# Antibody Fv variants against a GntR family regulatory protein

The binder, an antibody Fv, covered two helical stretches and the intervening loop of a GntR family regulatory protein from Micromonosporaceae. This surface mixed hydrophobic side chains with polar and charged ones.

Target sequence: MSEAAYLQVARDIREQVSSGQLKPGDKLPSFAALCESYGVSNTVIRAAMLLLKAEGLIDGRQGKGVYITKTPPR

Starting design: VH: QVQLVQSGAEVKKPGASVKVSCKASGYSFNVHAINWMRQAPGQGLEWMGWIWANGGRKTYADKFQGRVTFTLDTSISTAYMELSRLRSDDTAVYYCARGAGFQIHLKYWGQGTLVTVSS VL: DVVMTQSPLSLPVTLGQPASISCRSSQSVLASNGFTPLHWYLQKPGQSPQLLIYLVSNRASGVPDRFSGSGSGTDFTLKISRVEAEDVGVYYCMQVLDGRPTFGQGTKLEIK

The structures and all effects on binding came from a structure prediction model, so they are presumably fair estimates, but none was measured. Binder residues carry the prefix H: or L: for the heavy or light chain and are numbered sequentially along each chain, while target residues have no prefix. Each design was compared with the reference, meaning the best design up to that point.

## CDR-H3 and CDR-L2 along the second helical stretch

Given H:Lys107 to Ala in CDR-H3, the model expected greatly diminished binding. The lysine had lain against Glu36 and formed a salt bridge with it. Alanine offered neither the reach nor the charge to do so, and the variant could not be placed reliably on the target.

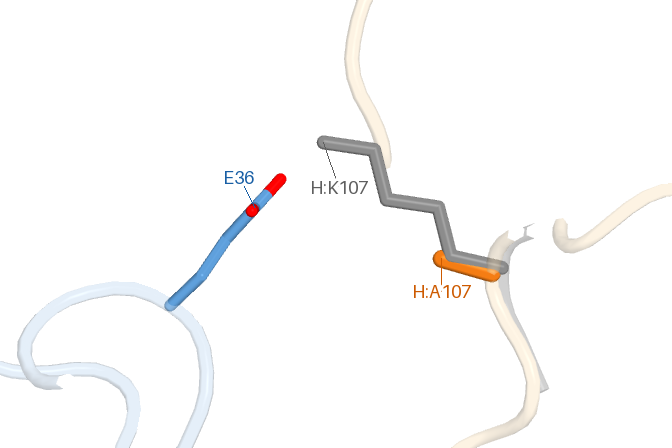
H:Lys107 to Ala near Glu36, overlaid on the reference pose, with the old side chain in gray, the new one in orange and the target in blue. These views use one predicted model apiece and draw its polar contacts as dashes; the discussion ignores those that don't recur across predictions.

With L:Leu55 to Asn in CDR-L2, predicted affinity fell sharply. Leucine had rested against Tyr38, whereas the asparagine variant had no dependable binding mode. The two side chains are similar in size, which suggested that a polar amide was a poor replacement for hydrocarbon beside the aromatic ring.

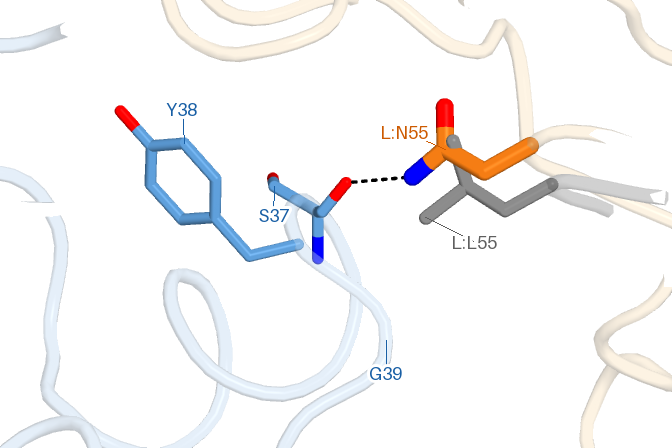
L:Leu55 to Asn, with Ser37, Tyr38 and Gly39.

The H:Lys107 to Asn variant was predicted to perform worse than the reference. Asparagine still reached Glu36, but a neutral hydrogen bond replaced the salt bridge and packing. Together with the alanine result, this implied that a polar contact recovered only part of what the long, positive side chain supplied. The starting design remained the reference.

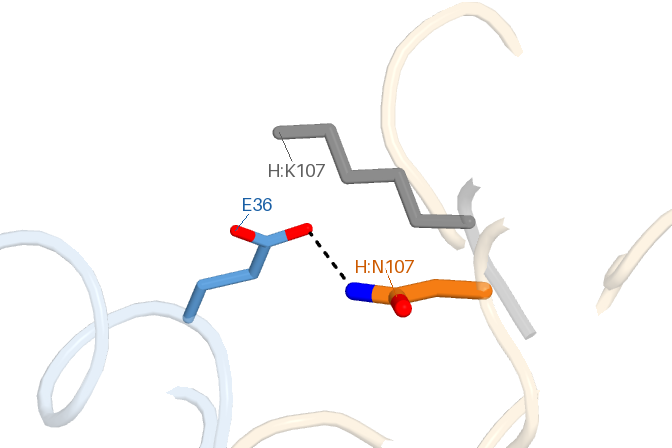
H:Lys107 to Asn, with Glu36.

## The light chain around the first helical stretch

For L:Asn33 to Ser in CDR-L1, the computed verdict was improved binding. Asparagine had packed against Asp12 and hydrogen-bonded to it. Serine kept the packing, gave up that bond and made a backbone hydrogen bond to Arg11. Elsewhere, H:Gln103 gained a hydrogen bond to Asp12, and L:Tyr54 lost its packing against Glu36. The smaller side chain may have let the loop settle more comfortably on the helix. This design became the reference.

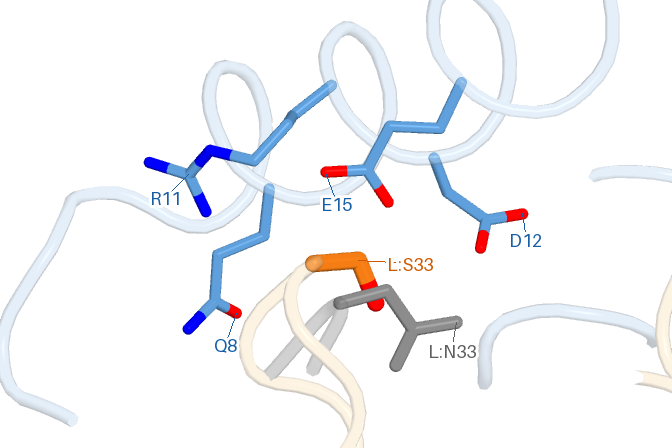
L:Asn33 to Ser, with Gln8, Arg11, Asp12 and Glu15.

Taken together, L:Phe35 to Pro in CDR-L1 and L:Tyr54 to Phe in the framework gave a design expected to bind less tightly than the reference. L:Phe35 had covered Gln8, Val9 and Tyr38, of which proline retained only Tyr38, while either ring at L:54 lay against Gly39. L:Ser32 also lost its hydrogen bond to Glu15, and L:Ser33 lost contact with Arg11 and Asp12. These losses were consistent with proline distorting CDR-L1, although neither edit was tested separately.

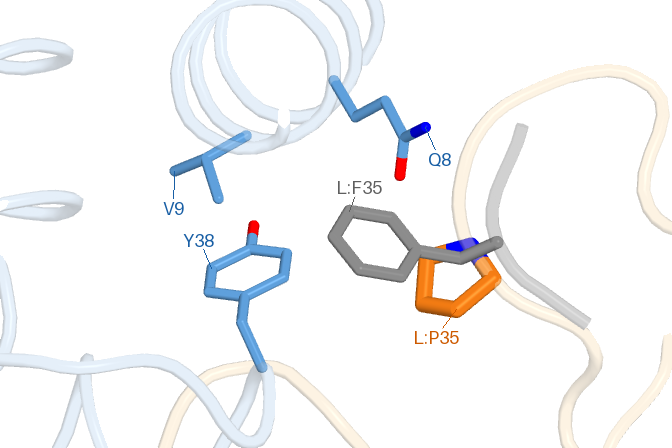
L:Phe35 to Pro, with Gln8, Val9 and Tyr38.

Given L:Ser33 to Gln, the model anticipated much weaker binding. Serine had touched Asp12 and bonded through its backbone to Arg11, but with glutamine the complex had no trustworthy arrangement. The longer side chain may not have fitted so close to the helix.

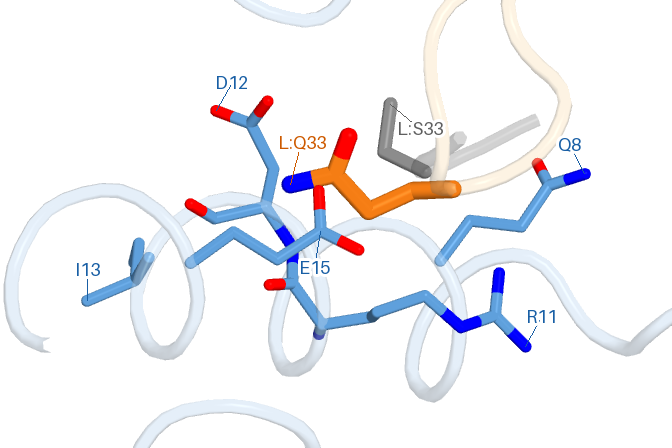
L:Ser33 to Gln, overlaid on the reference pose, with Gln8, Arg11, Asp12, Ile13 and Glu15.

With L:Gly99 to Phe in CDR-L3, modelled affinity for the target rose. Glycine had made no consistent contact, whereas the new ring lay against Gln16 and Gln21. Although glutamine is polar, its methylene groups and flat amide can pack against an aromatic ring, so the gain probably came from covering more of the target. The edit was carried forward alongside L:Ser33.

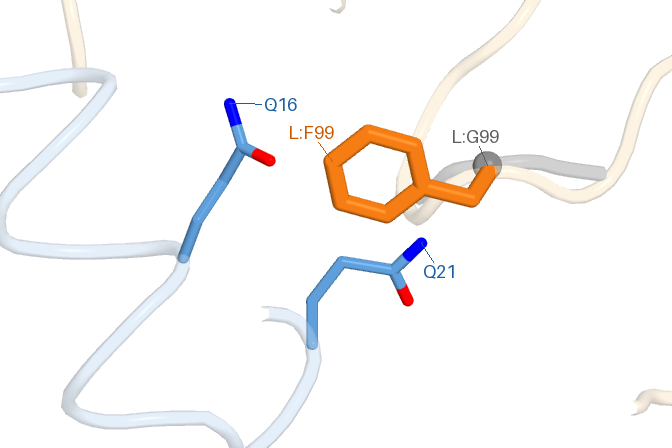
L:Gly99 to Phe, with Gln16 and Gln21.

The L:Ser33 to His variant performed far worse than the new reference in the prediction. Histidine preserved the backbone bond to Arg11 and the packing against Asp12, and it added a hydrogen bond to Asp12. The contacts therefore did not explain the result, though accommodating the bulky ring may have carried a cost.

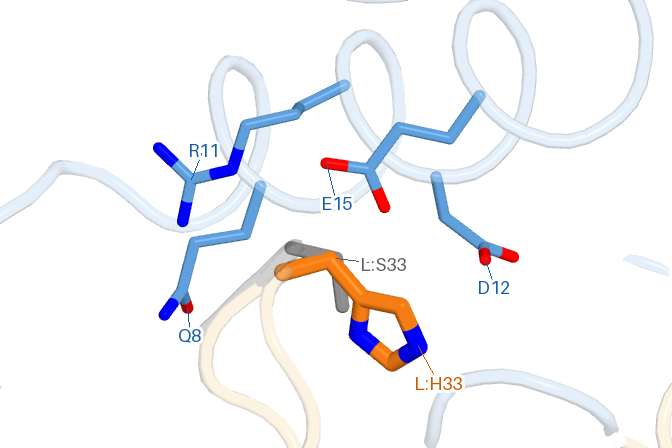
L:Ser33 to His, with Gln8, Arg11, Asp12 and Glu15.

## The hydrophobic patch and the connecting loop

For H:Phe102 to Val in CDR-H3 combined with L:Leu55 to Pro, the predicted verdict was much worse binding. The phenylalanine had nestled among Ile13, Gln16, Leu22, Leu28, Pro29, Leu34 and Tyr38, with a backbone hydrogen bond to Ser37. Valine packed only against Pro29, Leu34 and Tyr38, and its backbone bonded to Gln16 instead. Proline at L:55 merely grazed Tyr38, where leucine had packed.

A new salt bridge from H:Arg98 to Glu36 did not compensate, nor did new hydrogen bonds from L:Ser33 to Asp12 and from L:Tyr54 to the Glu36 backbone. Lost hydrophobic packing was the likely cause, but it could not be apportioned between the edits.

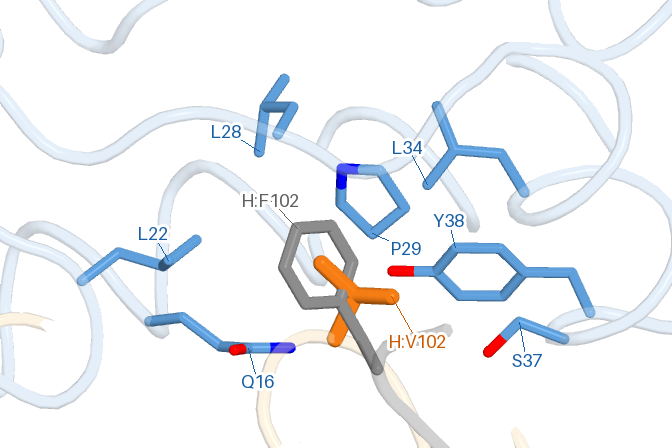
H:Phe102 to Val, with Gln16, Leu22, Leu28, Pro29, Leu34, Ser37 and Tyr38.

Taken alone, H:Arg57 to His in CDR-H2 was expected to loosen binding. Arginine had lain along Lys23 and formed a salt bridge with Asp26. Histidine kept the Lys23 contact and hydrogen-bonded to Asp26 and the Gln21 backbone. As at H:107, neutral hydrogen bonds appeared to be an incomplete substitute for a charge pair, and arginine was retained.

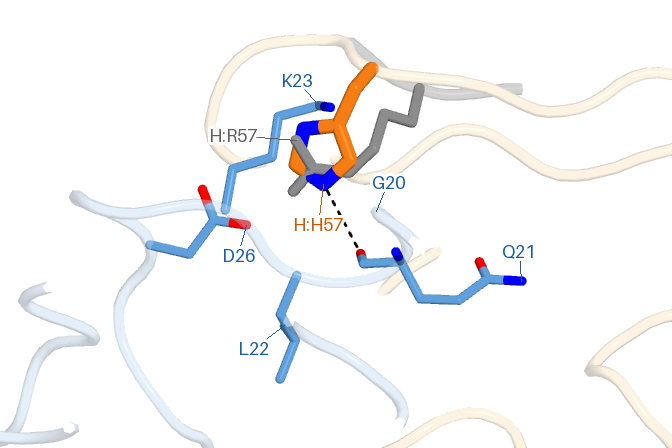
H:Arg57 to His, with Gly20, Gln21, Leu22, Lys23 and Asp26.

## The CDR-L1 and CDR-L2 flank

Given L:Ser33 to Gln again, now in the reference carrying L:Phe99, the model still expected severely diminished binding. The serine's contacts with Arg11 and Asp12 gave way to an uncertain placement of the binder. The added CDR-L3 packing evidently did not make glutamine tolerable.

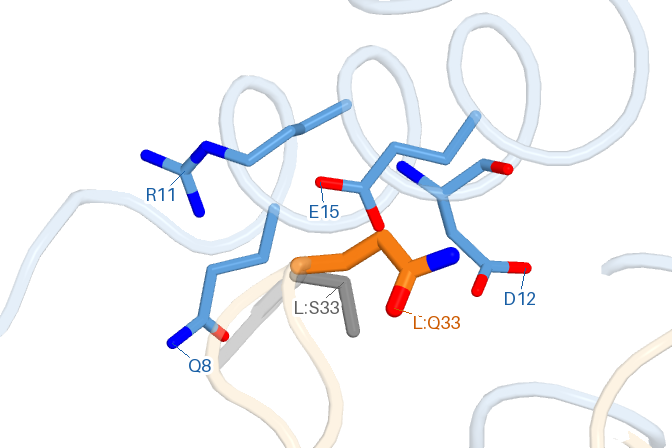
L:Ser33 to Gln, overlaid on the reference pose, with Gln8, Arg11, Asp12 and Glu15.

With L:Asn58 to Thr in CDR-L2, predicted affinity stayed about where it was. Asparagine had only brushed Gly39, and threonine made no lasting contact, so this peripheral position seemed to contribute little with either residue. The edit was not carried forward.

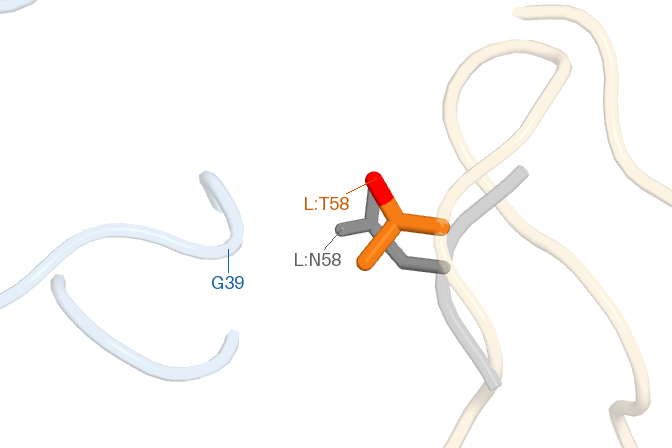
L:Asn58 to Thr, with Gly39.

Against the target, the L:Leu55 to Arg variant was computed to perform far worse than the reference. Arginine lay against Tyr38, as leucine had, and added hydrogen bonds to the backbone of Ser37 and Tyr38. L:Phe35 gained contact with Asp12, but H:Phe102 lost its packing against Tyr38. The long, charged side chain may have disturbed the hydrophobic contacts around that tyrosine. Like the asparagine result, this pointed to a preference for a nonpolar residue at L:55.

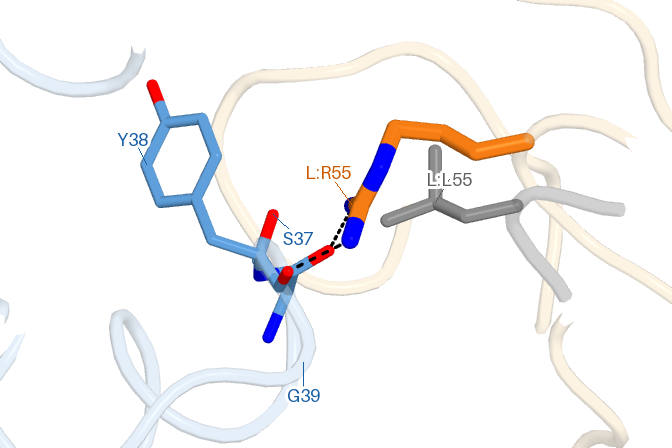
L:Leu55 to Arg, with Ser37, Tyr38 and Gly39.

For L:Gly34 to Asp in CDR-L1, the modelled verdict was greatly worsened binding. Glycine had been in marginal contact with Gln8 and Arg11, and the aspartate variant could not be positioned with confidence, despite the nearby positive charge. The loop may have needed the small size or backbone freedom of glycine.

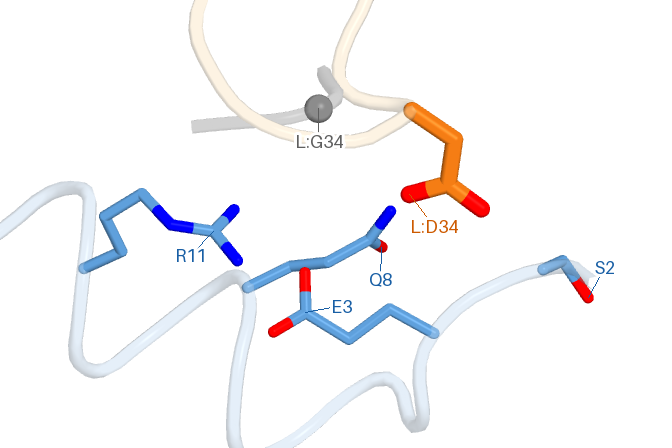
L:Gly34 to Asp, overlaid on the reference pose, with Ser2, Glu3, Gln8 and Arg11.

## CDR-H3 around Ser37

Taken as a pair, H:Ile104 to Met and H:His105 to Asn in CDR-H3 were predicted to tighten binding. Isoleucine had made no stable contact, and methionine only skimmed Ser37. Asparagine kept the histidine's packing against Ser37 and formed hydrogen bonds to Ser37 and the Glu36 backbone. Ser37 also gained packing from H:Ala100 and a backbone hydrogen bond from H:Gly101. The loop thus appeared to fit more closely around Ser37, although either edit could have been responsible. Both entered the reference.

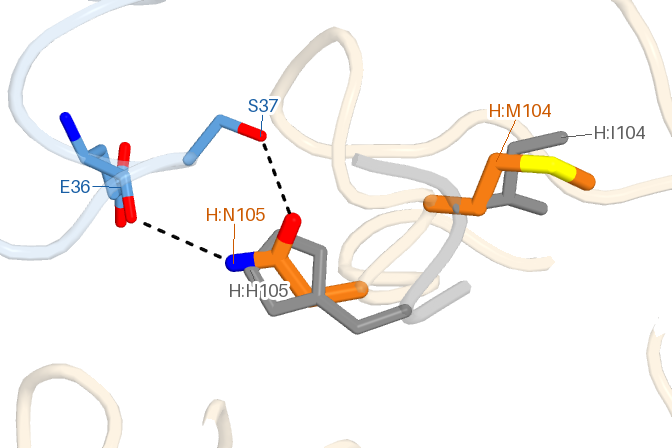
H:Ile104 to Met and H:His105 to Asn, with Glu36 and Ser37.

Given H:Phe102 to Lys, the model expected a large loss of binding. Lysine left the hydrophobic patch that the ring had occupied, lying instead against Asp12 and Gln16 and forming a salt bridge with Asp12. H:Gln103 lost its backbone bond and packing with Ser37, and H:Asn105 lost its hydrogen bond to the same residue. A new charge pair apparently could not offset an uncovered patch and a loosened loop.

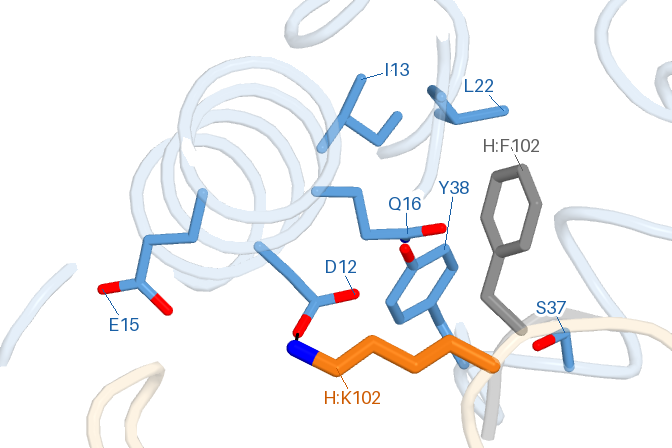
H:Phe102 to Lys, with Asp12, Ile13, Glu15, Gln16, Leu22, Ser37 and Tyr38.

## Contacts at Gln21 and Asp12

With H:Trp50 to Phe in CDR-H2, computed affinity fell steeply. Tryptophan had packed against Gln21, which the smaller ring scarcely reached. H:Gly101 also lost its backbone bond to Ser37, while L:Tyr54 gained packing against Glu36. The larger indole may have served both to reach the target and to support the position of CDR-H3.

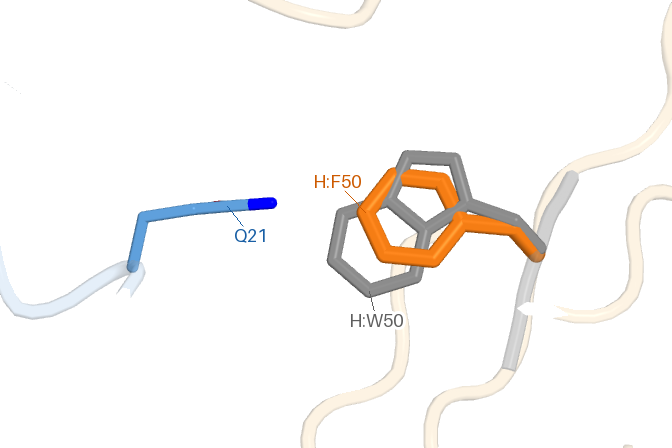
H:Trp50 to Phe, with Gln21.

The L:Ser33 to Asp variant was predicted to fare far worse than the reference. Where serine had engaged Arg11 and Asp12, aspartate yielded no reliable bound structure. Repulsion from Asp12 may have contributed, but size was the simpler common explanation, since asparagine, glutamine and histidine had also ranked below serine.

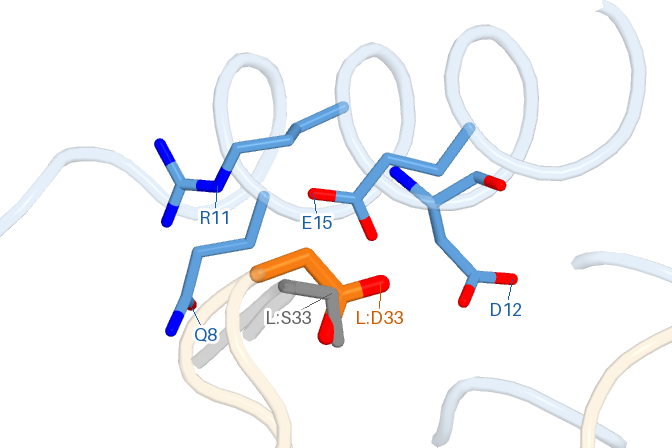
L:Ser33 to Asp, overlaid on the reference pose, with Gln8, Arg11, Asp12 and Glu15.

## The interface as a whole

The best design of the series combined L:Asn33 to Ser, L:Gly99 to Phe, H:Ile104 to Met and H:His105 to Asn. It was predicted to bind far better than the starting design, and its interface was modelled with confidence.

Final design: VH: QVQLVQSGAEVKKPGASVKVSCKASGYSFNVHAINWMRQAPGQGLEWMGWIWANGGRKTYADKFQGRVTFTLDTSISTAYMELSRLRSDDTAVYYCARGAGFQMNLKYWGQGTLVTVSS VL: DVVMTQSPLSLPVTLGQPASISCRSSQSVLASSGFTPLHWYLQKPGQSPQLLIYLVSNRASGVPDRFSGSGSGTDFTLKISRVEAEDVGVYYCMQVLDFRPTFGQGTKLEIK

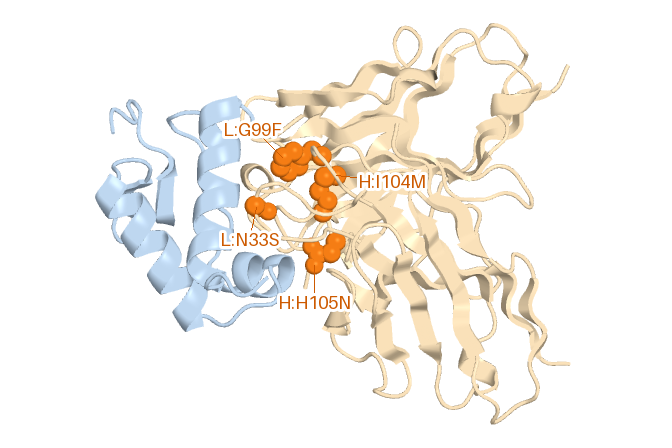
The final complex, with the target in pale blue, the binder in pale orange and the side chains that differ from the start as orange spheres.

The predictions favored a binder built around a large hydrophobic ring at H:102, seated among Ile13, Leu22, Leu28, Pro29, Leu34 and Tyr38. They preferred further nonpolar cover for Tyr38, from leucine at L:55 and probably phenylalanine at L:35. Gln21 was best served by large aromatic side chains, with tryptophan at H:50 and phenylalanine at L:99, the latter also reaching Gln16.

Around this packing, the predictions favored long, positive side chains opposite two acidic residues, H:Lys107 for Glu36 and H:Arg57 for Asp26. They also favored a CDR-H3 that hydrogen-bonded closely around Ser37, as it did with H:Met104 and H:Asn105 together. Near Arg11 and Asp12, they called for small, uncharged residues, namely serine at L:33 and glycine at L:34.

The changes to avoid, on these predictions, were bulk or negative charge at those two CDR-L1 positions, polar or charged residues at L:55 and H:102, smaller replacements for the contacting aromatic rings, and loss of either salt bridge. Added polar contacts did not improve predicted binding when they came at the expense of packing on the hydrophobic patch.